The target was a CARDB domain-containing protein from Thermaceae: MRILHVCTGVMLMATSGLALQSPYHLKVLSWSCQLSPRDAWVRGTVRNIGDRPLQDVRASARVLGRGLRVATNSAPIRARILRPGETASFSVRVPTYFDSKRRCELGFRNPALIQIASLIPDPR

The starting binder was a 116-residue nanobody (VHH): EVQLVESGGGLVQPGRSLTLSCAASGFTIGDYFMGWYRQAPGKQRELVAAIIGSANVYADSVKGRFTISRDNAKNSIYLQMNSLRPEDTALYYCAALHVLTPEQYWGQGTQVTVSS

A model of the two together, with the target as the first chain:
């Protein structure tokens, strides 16, 4: 390795601390969607990967069926305060009014119902 | 074209009631959390009430006095405001917040003034 900061642009290009910061505050560790004729159950665990405590986080779920049919619901995660590095479970029952279901989708909101940026893997 | 059109604001005496209405067009409200927010002069906008799937949520300051409802046939939501207090004075906004994405729509607001 050259000890010099040789005028390689590489070292100049790696200067912004903001570029290293994740834009996401939540990471879902795993989740599943259990589909039945009358409802779906969206369950999983989520971790605070940000640097601030989050209060009263709600999980929101959407079930998309045939013909653009949609059903949605939300529930609080199982922690009133989710501190950096902590995890909590969530369980959202989505009553559906249609027989077919294609997929389930997941998101998270703060108490003002503003979306919380979240890393959400495919469901198991 | 997406629109949220609020109505029903006004000047009322303390202890009286008002009903706010919000008619939505250009989208199906089932994909959105629908709610009422308010902003008083010099304060931040705050959630008043919302329909979030099969549940309704309310700010602590309005629980037991305000009721949110939805009429899917009219693509509309309502806020019944009972036992109004001077501290309920604010500009009230209807909002539609997509359940999964940052997409959101806001009305222009309707003024509610509670004064002797």
């Amino acid at each position: 390795m050259r000890i010099l900061h040789v005028c390689t642009g590489v070292m100049l290009m790696a200067t912004s601390g903001l570029a290293l910061q994740s834009p996401y505050h939540l990471k879902v560790l795993s989740w599943s969607c259990q589909l039945s004729p009358r409802d779906a159950w969206v369950r999983g665990t989520v971790r605070n990967i940000g640097d601030r405590p989050l209060q009263d986080v709600r999980a929101s779920a959407r079930v998309l069926g045939r013909g653009l049919r949609v059903a949605t619901n939300s529930a609080p995660i199982r922690a009133r305060i989710l501190r950096p590095g902590e995890t909590a479970s969530f369980s959202v029952r989505v009553p559906t009014y249609f027989d077919s279901k294609r997929r389930c989708e997941l998101g998270f909101r703060n108490p003002a119902l503003i979306q919380i940026a979240s890393l959400i893997p495919d469901p198991r | 074209e997406v629109q949220l059109v609020e109505s029903g604001g006004g000047l009322v005496q303390p202890g009286r009631s008002l009903t706010l209405s919000c008619a939505a067009s250009g989208f199906t409200i089932g994909d959105y959390f629908m709610g009422w927010y308010r902003q008083a002069p010099g304060k931040q906008r705050e959630l008043v009430a919302a329909i979030i799937g099969s549940a309704n949520v309310y700010a602590d300051s309005v629980k037991g006095r305000f009721t949110i409802s939805r009429d899917n046939a009219k693509n509309s939501i309502y806020l019944q405001m009972n036992s109004l207090r001077p501290e309920d004075t604010a500009l009230y906004y209807c909002a539609a917040l997509h359940v999964l994405t940052p997409e959101q729509y806001w009305g222009q607001g309707t003024q509610v003034t509670v004064s002797s």

The site comprised target strands carrying R58, S60, R62, V70, T72 to S74, E105 to G107 and R109, together with a loop from P111 to Q115. Numbering is sequential along each chain and follows no antibody scheme. All complexes were modeled, so structures and binding outcomes alike are predictions rather than measurements.

At the start, the binder's CDR3, from L97 to P102, combined side-chain packing with backbone hydrogen bonds to the target's S60, R109 and Q115. In CDR1, D31 formed a salt bridge with target R62, and F33 rested against target S60. CDR2 hydrogen-bonded to target N73 and S74, while framework residues Y37 and L47 met the target loop.

## Round 1: I52->L and G53->A

The binder's CDR2 mutations I52->L and G53->A came out behind in the prediction. I52 had lain against target R58 and L113 and made a backbone hydrogen bond to S74, while G53 only grazed target T72 and N73. The variant could not be placed reliably, leaving the cause unclear. The starting design remained the baseline, the best so far and the parent of the next variant.

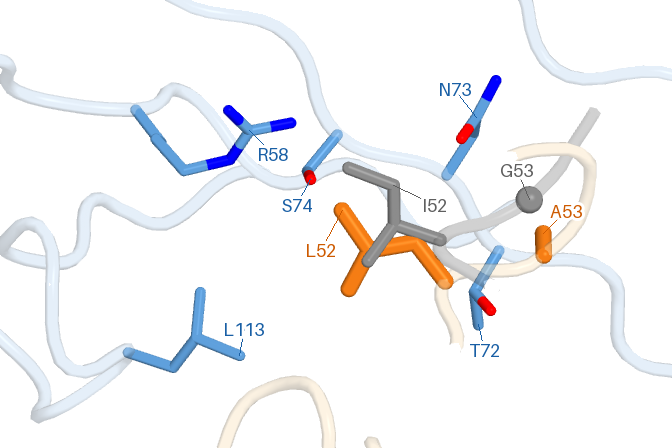
I52->L and G53->A near target R58, T72, N73, S74 and L113, with old side chains gray, new ones orange and target residues blue. These views use one predicted model apiece and draw its polar contacts as dashes; the discussion ignores those that don't recur across predictions.

## Round 2: N56->T

N56->T, in CDR2, was predicted to strengthen binding and entered the baseline. Neither side chain touched the target steadily. Elsewhere, binder G30 gained a backbone hydrogen bond to target T72, and binder F33 gained contact with target S74. The benefit may have been indirect, through a shift in how the loops sat.

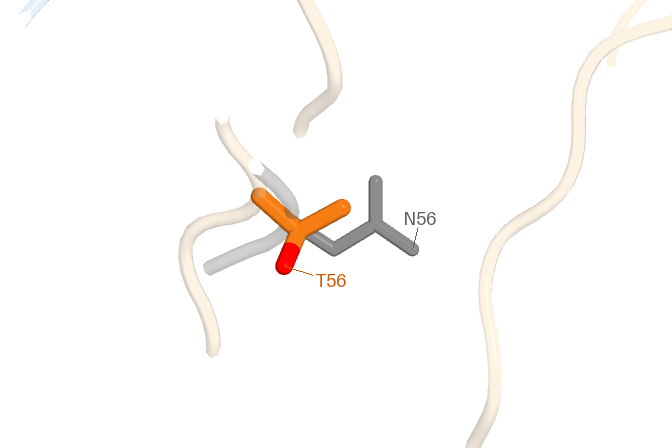
N56->T, with no target residue close enough to be drawn.

## Round 3: H98->Y and L100->Y

With H98->Y and L100->Y in CDR3, predicted binding weakened greatly, and the baseline stood. H98 had made a backbone hydrogen bond to target R109. L100 had made one to target Q115 while nestling against R62, E105 and L106. The larger rings may not have fitted, but no dependable complex emerged to show this.

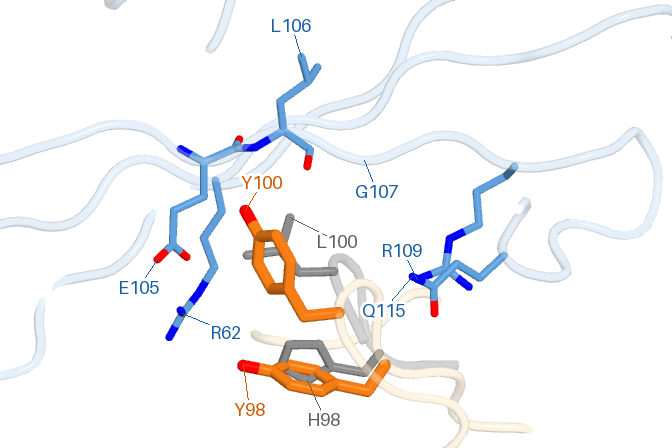
H98->Y and L100->Y laid onto the earlier pose, near target R62, E105, L106, R109 and Q115.

## Round 4: P102->Y

The single CDR3 mutation P102->Y fell far behind in the prediction and was dropped. P102 had rested against target Q115, whereas the tyrosine variant had no well-defined placement. Proline is compact and restricts the backbone, so either added bulk or lost rigidity could have disturbed the loop.

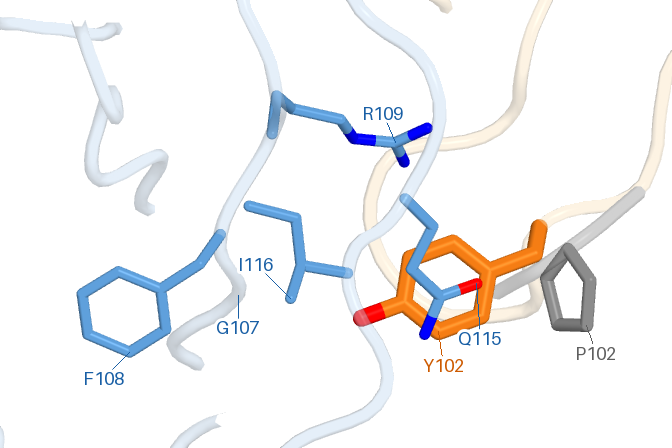
P102->Y laid onto the earlier pose, near target F108, R109 and Q115.

## Round 5: F33->N and L100->T

F33->N and L100->T sharply weakened predicted binding, and neither was kept. The F33 ring had contacted target S60, S74, R109 and L113, and L100 had covered target R62, E105 and L106. Smaller polar residues probably gave up packing at both places, although the variant's geometry was uncertain.

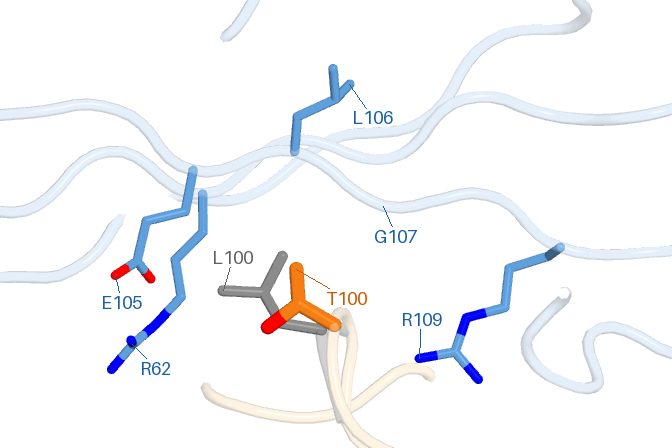
L100->T laid onto the earlier pose, near target R62, E105 and L106.

## Round 6: G53->Y and P102->S

Pairing G53->Y with P102->S left the design far behind in the prediction, so the baseline held. G53 had brushed target T72 and N73, and P102 had met target Q115. No trustworthy arrangement was found for the variant. Both glycine and proline have unusual backbone preferences, so either replacement might have reshaped its loop.

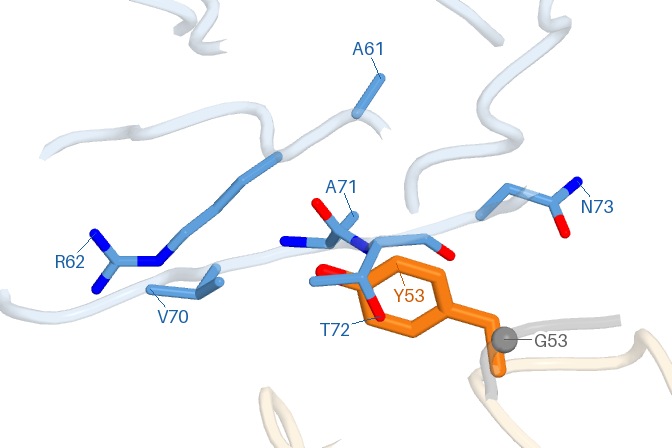
G53->Y laid onto the earlier pose, near target R62, V70, T72 and N73.

## Round 7: G30->S and I52->N

G30->S and I52->N came out ahead in the prediction, and both were carried forward. S30 kept the backbone hydrogen bond to target T72. I52 had by now been leaning on that same threonine; N52 hydrogen-bonded to it and lay against target N73. Binder F33 also reached target R58. An amide plausibly suited this polar stretch of strand, though neither mutation was tested alone.

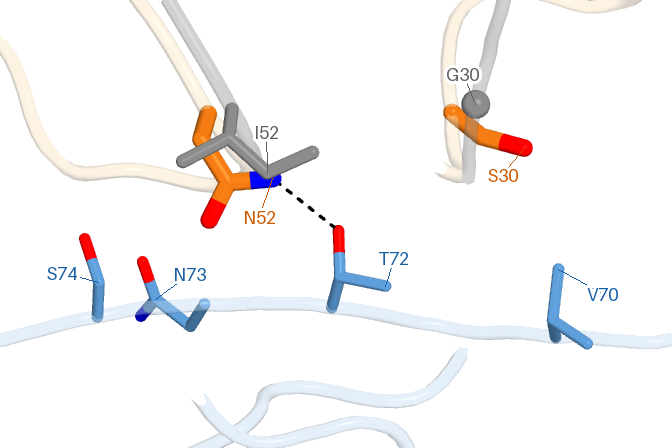
G30->S and I52->N beside target V70, T72, N73 and S74.

## Round 8: F33->Y and N52->A

F33->Y with N52->A was predicted to weaken binding greatly and was set aside. Alanine lacked the amide with which N52 had bonded to target T72, and tyrosine added a hydroxyl to a ring already surrounded by target R58, S60, S74, R109 and L113. Either could have been costly; the model was too uncertain to establish new contacts.

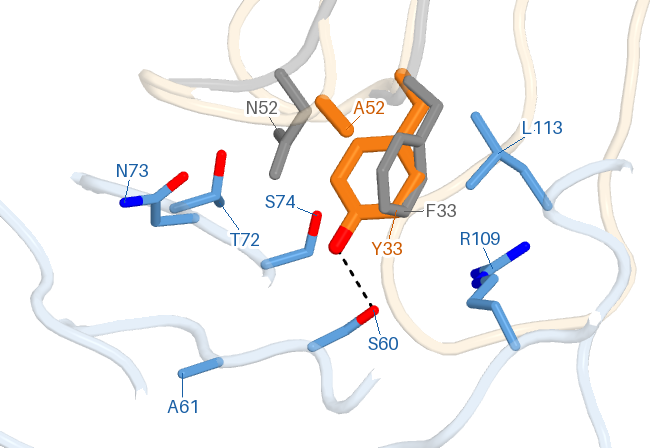
F33->Y and N52->A near target S60, T72, S74, R109 and L113.

## Round 9: A55->S

A55->S, in CDR2, left predicted binding about the same and was not adopted. Serine kept alanine's backbone hydrogen bond to target N73 and added bonds to N73 and the S74 backbone. Binder N52 also gained bonds to target S74. Such additions may bring little when the same groups must give up hydrogen bonds to water.

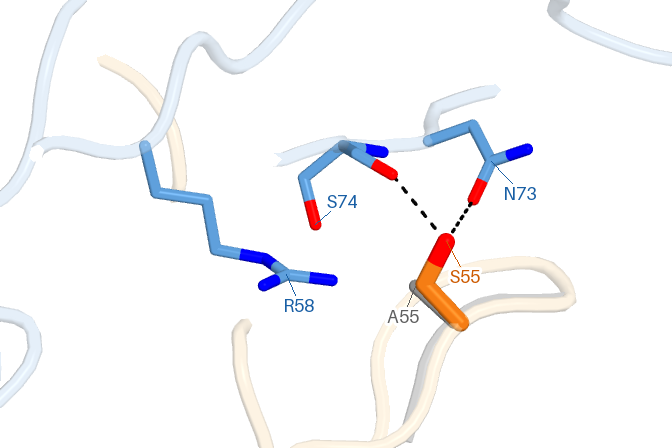
A55->S beside target R58, N73 and S74.

## Round 10: G53->V and L97->Q

The prediction put G53->V with L97->Q far behind the baseline, which stayed in place. G53 had skimmed target T72 and N73, and L97 had made hydrophobic contact with target L113. The new contacts could not be assigned. Valine may have strained CDR2, or polar glutamine may have matched the target's leucine poorly.

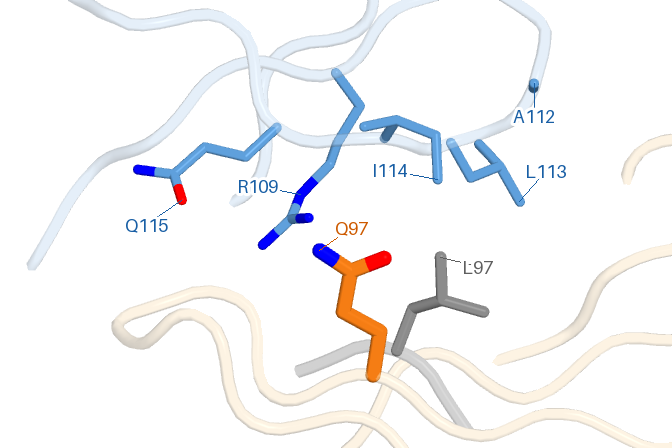
L97->Q laid onto the earlier pose, near target A112, L113 and I114.

## Round 11: L97->F and L100->N

L97->F and L100->N brought a large loss in predicted binding and were discarded. L97 had adjoined target L113, and L100 target R62, E105 and L106; without these leucines, no clear binding mode appeared. Phenylalanine preserved hydrophobicity but changed shape, while asparagine roughly preserved shape but added polarity. Their effects could not be separated.

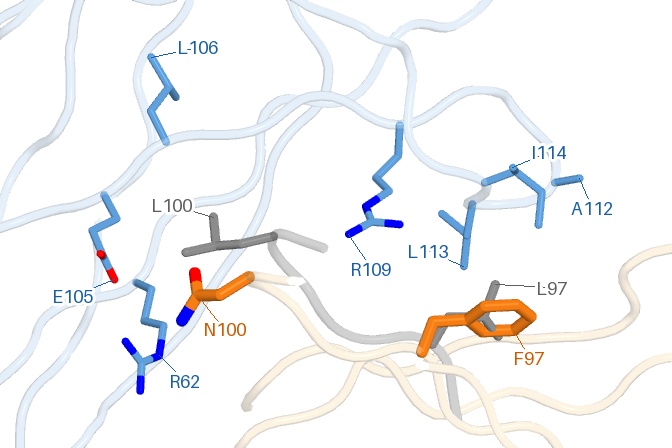
L97->F and L100->N laid onto the earlier pose, near target R62, E105, L106 and L113.

## Round 12: D31->Y and H98->E

D31->Y and H98->E finished roughly level with the baseline in the prediction and did not replace it. Y31 lost the salt bridge to target R62 and settled against V70. E98 formed its own salt bridge to target R62 and retained the backbone bond to R109. Binder L47 gained contact with target A112, while binder S30 lost its bond to target T72. Moving the negative charge from CDR1 to CDR3 appeared to be part of an even trade.

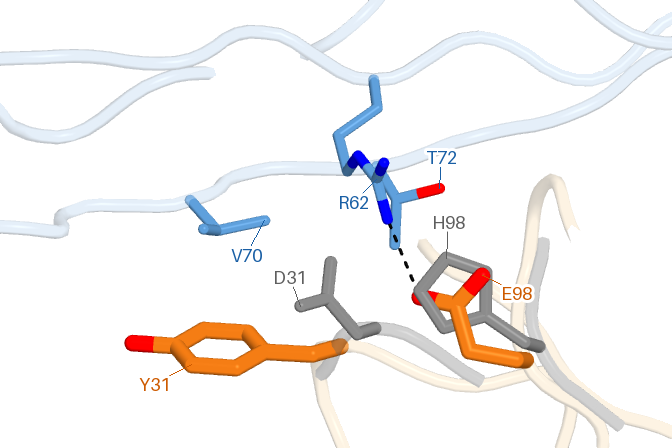
D31->Y and H98->E near target R62, V70 and T72.

## Round 13: F33->Y and V99->I

F33->Y combined with V99->I came out far behind in the prediction, and neither was retained. Y33 hydrogen-bonded to target S60 and S74 and still touched R109 and L113, but no longer R58. I99 kept valine's contacts with target T72 and R109, but exchanged a backbone hydrogen bond to S60 for packing. Those losses may have mattered, though the contacts did not clearly explain so large a drop.

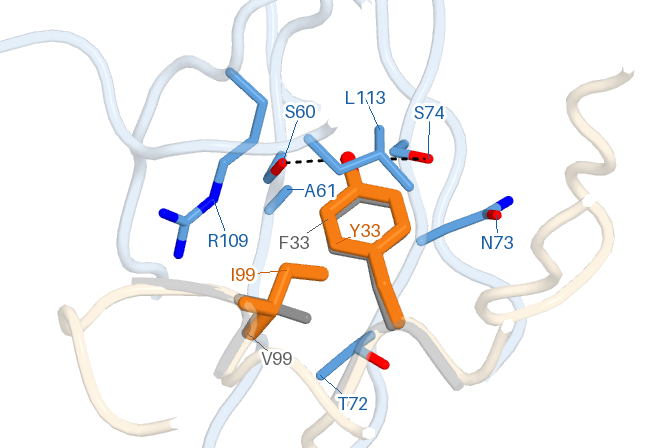
F33->Y and V99->I near target S60, T72, S74, R109 and L113.

## Round 14: V99->L

On its own, V99->L greatly weakened predicted binding, so valine stayed. V99 had sat against target T72 with backbone hydrogen bonds to S60 and R109, and the leucine variant could not be positioned with confidence. Leucine and isoleucine are both one carbon larger than valine, which suggested little spare room here.

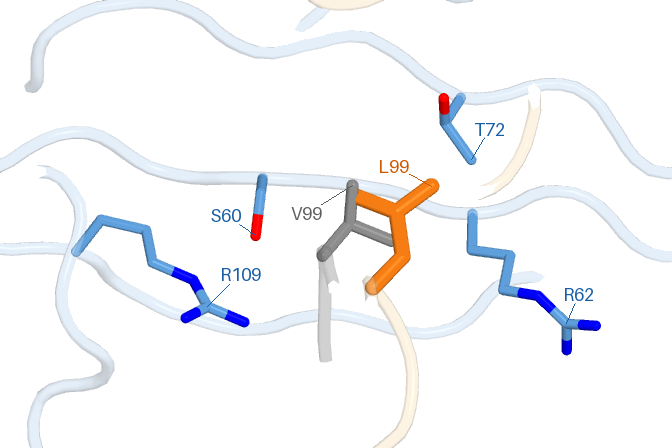
V99->L laid onto the earlier pose, near target S60, R62, T72 and R109.

## Round 15: S30->I and T56->E

S30->I and T56->E were predicted to strengthen binding and formed the new baseline. I30 preserved the backbone hydrogen bond to target T72 and added hydrophobic contact with V70. T56 had only grazed target R58, and E56 had no steady partner. The new packing offered the most visible explanation, but glutamate might also have contributed through longer-range attraction to the site's arginines.

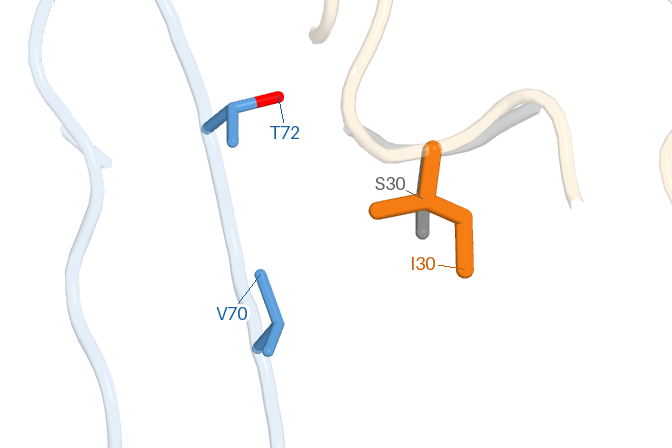
S30->I beside target V70 and T72.

## Round 16: F33->D and T101->Y

After F33->D and T101->Y, the design trailed far behind in the prediction and was abandoned. F33 had bridged target R58, S60, S74, R109 and L113, and T101 had made a backbone hydrogen bond to target R109. No convincing complex was obtained. Despite the nearby arginines, aspartate may have been a poor substitute for a broad ring, though tyrosine could also have interfered.

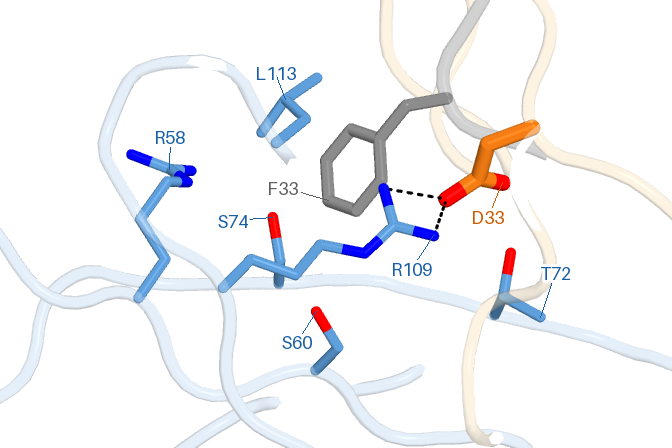
F33->D near target R58, S60, S74, R109 and L113.

## Round 17: G53->H and A55->T

G53->H with A55->T lowered predicted binding steeply, leaving the baseline unchanged. G53 had lightly touched target T72 and N73, and A55 had made a backbone hydrogen bond to the latter. The variant's contacts were unresolved. As with alanine, tyrosine and valine at position 53, an added side chain may have crowded the loop.

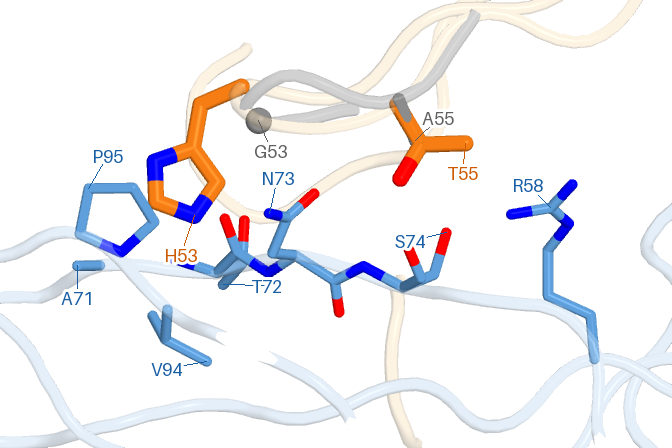
G53->H and A55->T laid onto the earlier pose, near target T72, N73 and S74.

## Round 18: L100->N and P102->Y

Together, L100->N and P102->Y came out far behind in the prediction and were not carried forward. They replaced the leucine beside target R62, E105 and L106 and the proline beside target Q115, and the binder's placement became uncertain. P102->Y alone had been very costly in round 4, so this result said little about asparagine.

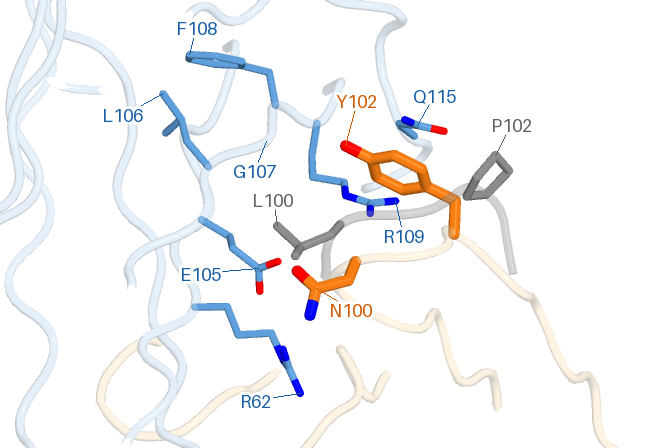
L100->N and P102->Y laid onto the earlier pose, near target R62, E105, L106 and Q115.

## Round 19: N52->S and P102->Q

For N52->S and P102->Q, predicted binding was far weaker, and the baseline held. N52 had hydrogen-bonded to target T72, and P102 had rested on target Q115. The shorter serine may have missed its partner, or glutamine may have loosened CDR3, but there was no reliable structure to distinguish these possibilities.

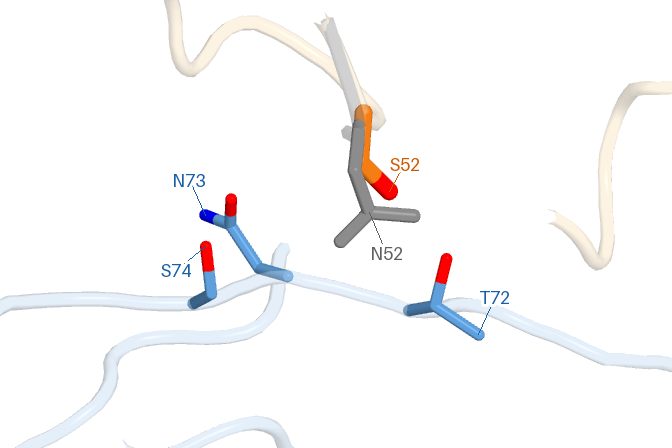
N52->S laid onto the earlier pose, near target T72, N73 and S74.

## What the predictions favored

The best design of the series came from round 15. It differed from the start by G30->I, I52->N and N56->E, came out far ahead of it in the prediction, and had a confidently modeled interface.

Its sequence was: EVQLVESGGGLVQPGRSLTLSCAASGFTIIDYFMGWYRQAPGKQRELVAAINGSAEVYADSVKGRFTISRDNAKNSIYLQMNSLRPEDTALYYCAALHVLTPEQYWGQGTQVTVSS

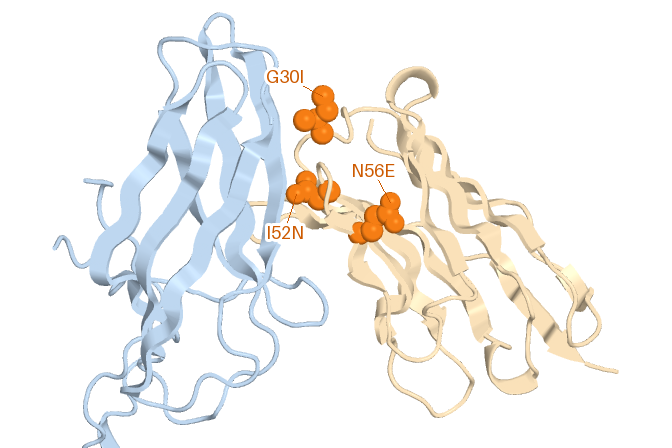
The whole final complex, with the target pale blue, the binder pale orange and side chains that differ from the start as orange spheres.

The predictions favored a CDR3 whose residues 98 to 101 made backbone hydrogen bonds to the target's S60, R109 and Q115, supported by closely fitting nonpolar side chains. These were L97, finally against target I114; V99 against target T72; L100 against target R62, E105 and L106; and P102 against target Q115. The binder's F33 supplied a broad aromatic contact, while its Y37 and L47, never varied, held the target's A112 and L113.

Around that core, the favored binder had a hydrophobic residue at 30 beside target V70, an amide at 52 for target T72, and small residues at 54 and 55 bonding to target N73. An acidic partner for target R62 came from binder D31, or about equally well from E98 paired with Y31. Position 56 accepted change without needing a steady contact.

The clearest changes to avoid were V99->L and P102->Y, each tested alone. Every variant replacing the binder's F33, G53, L97 or L100 also fell behind, although always with a second mutation present. Extra hydrogen bonds did not by themselves ensure stronger predicted binding; the gains came at the edges of the interface, with the core side chains preserved.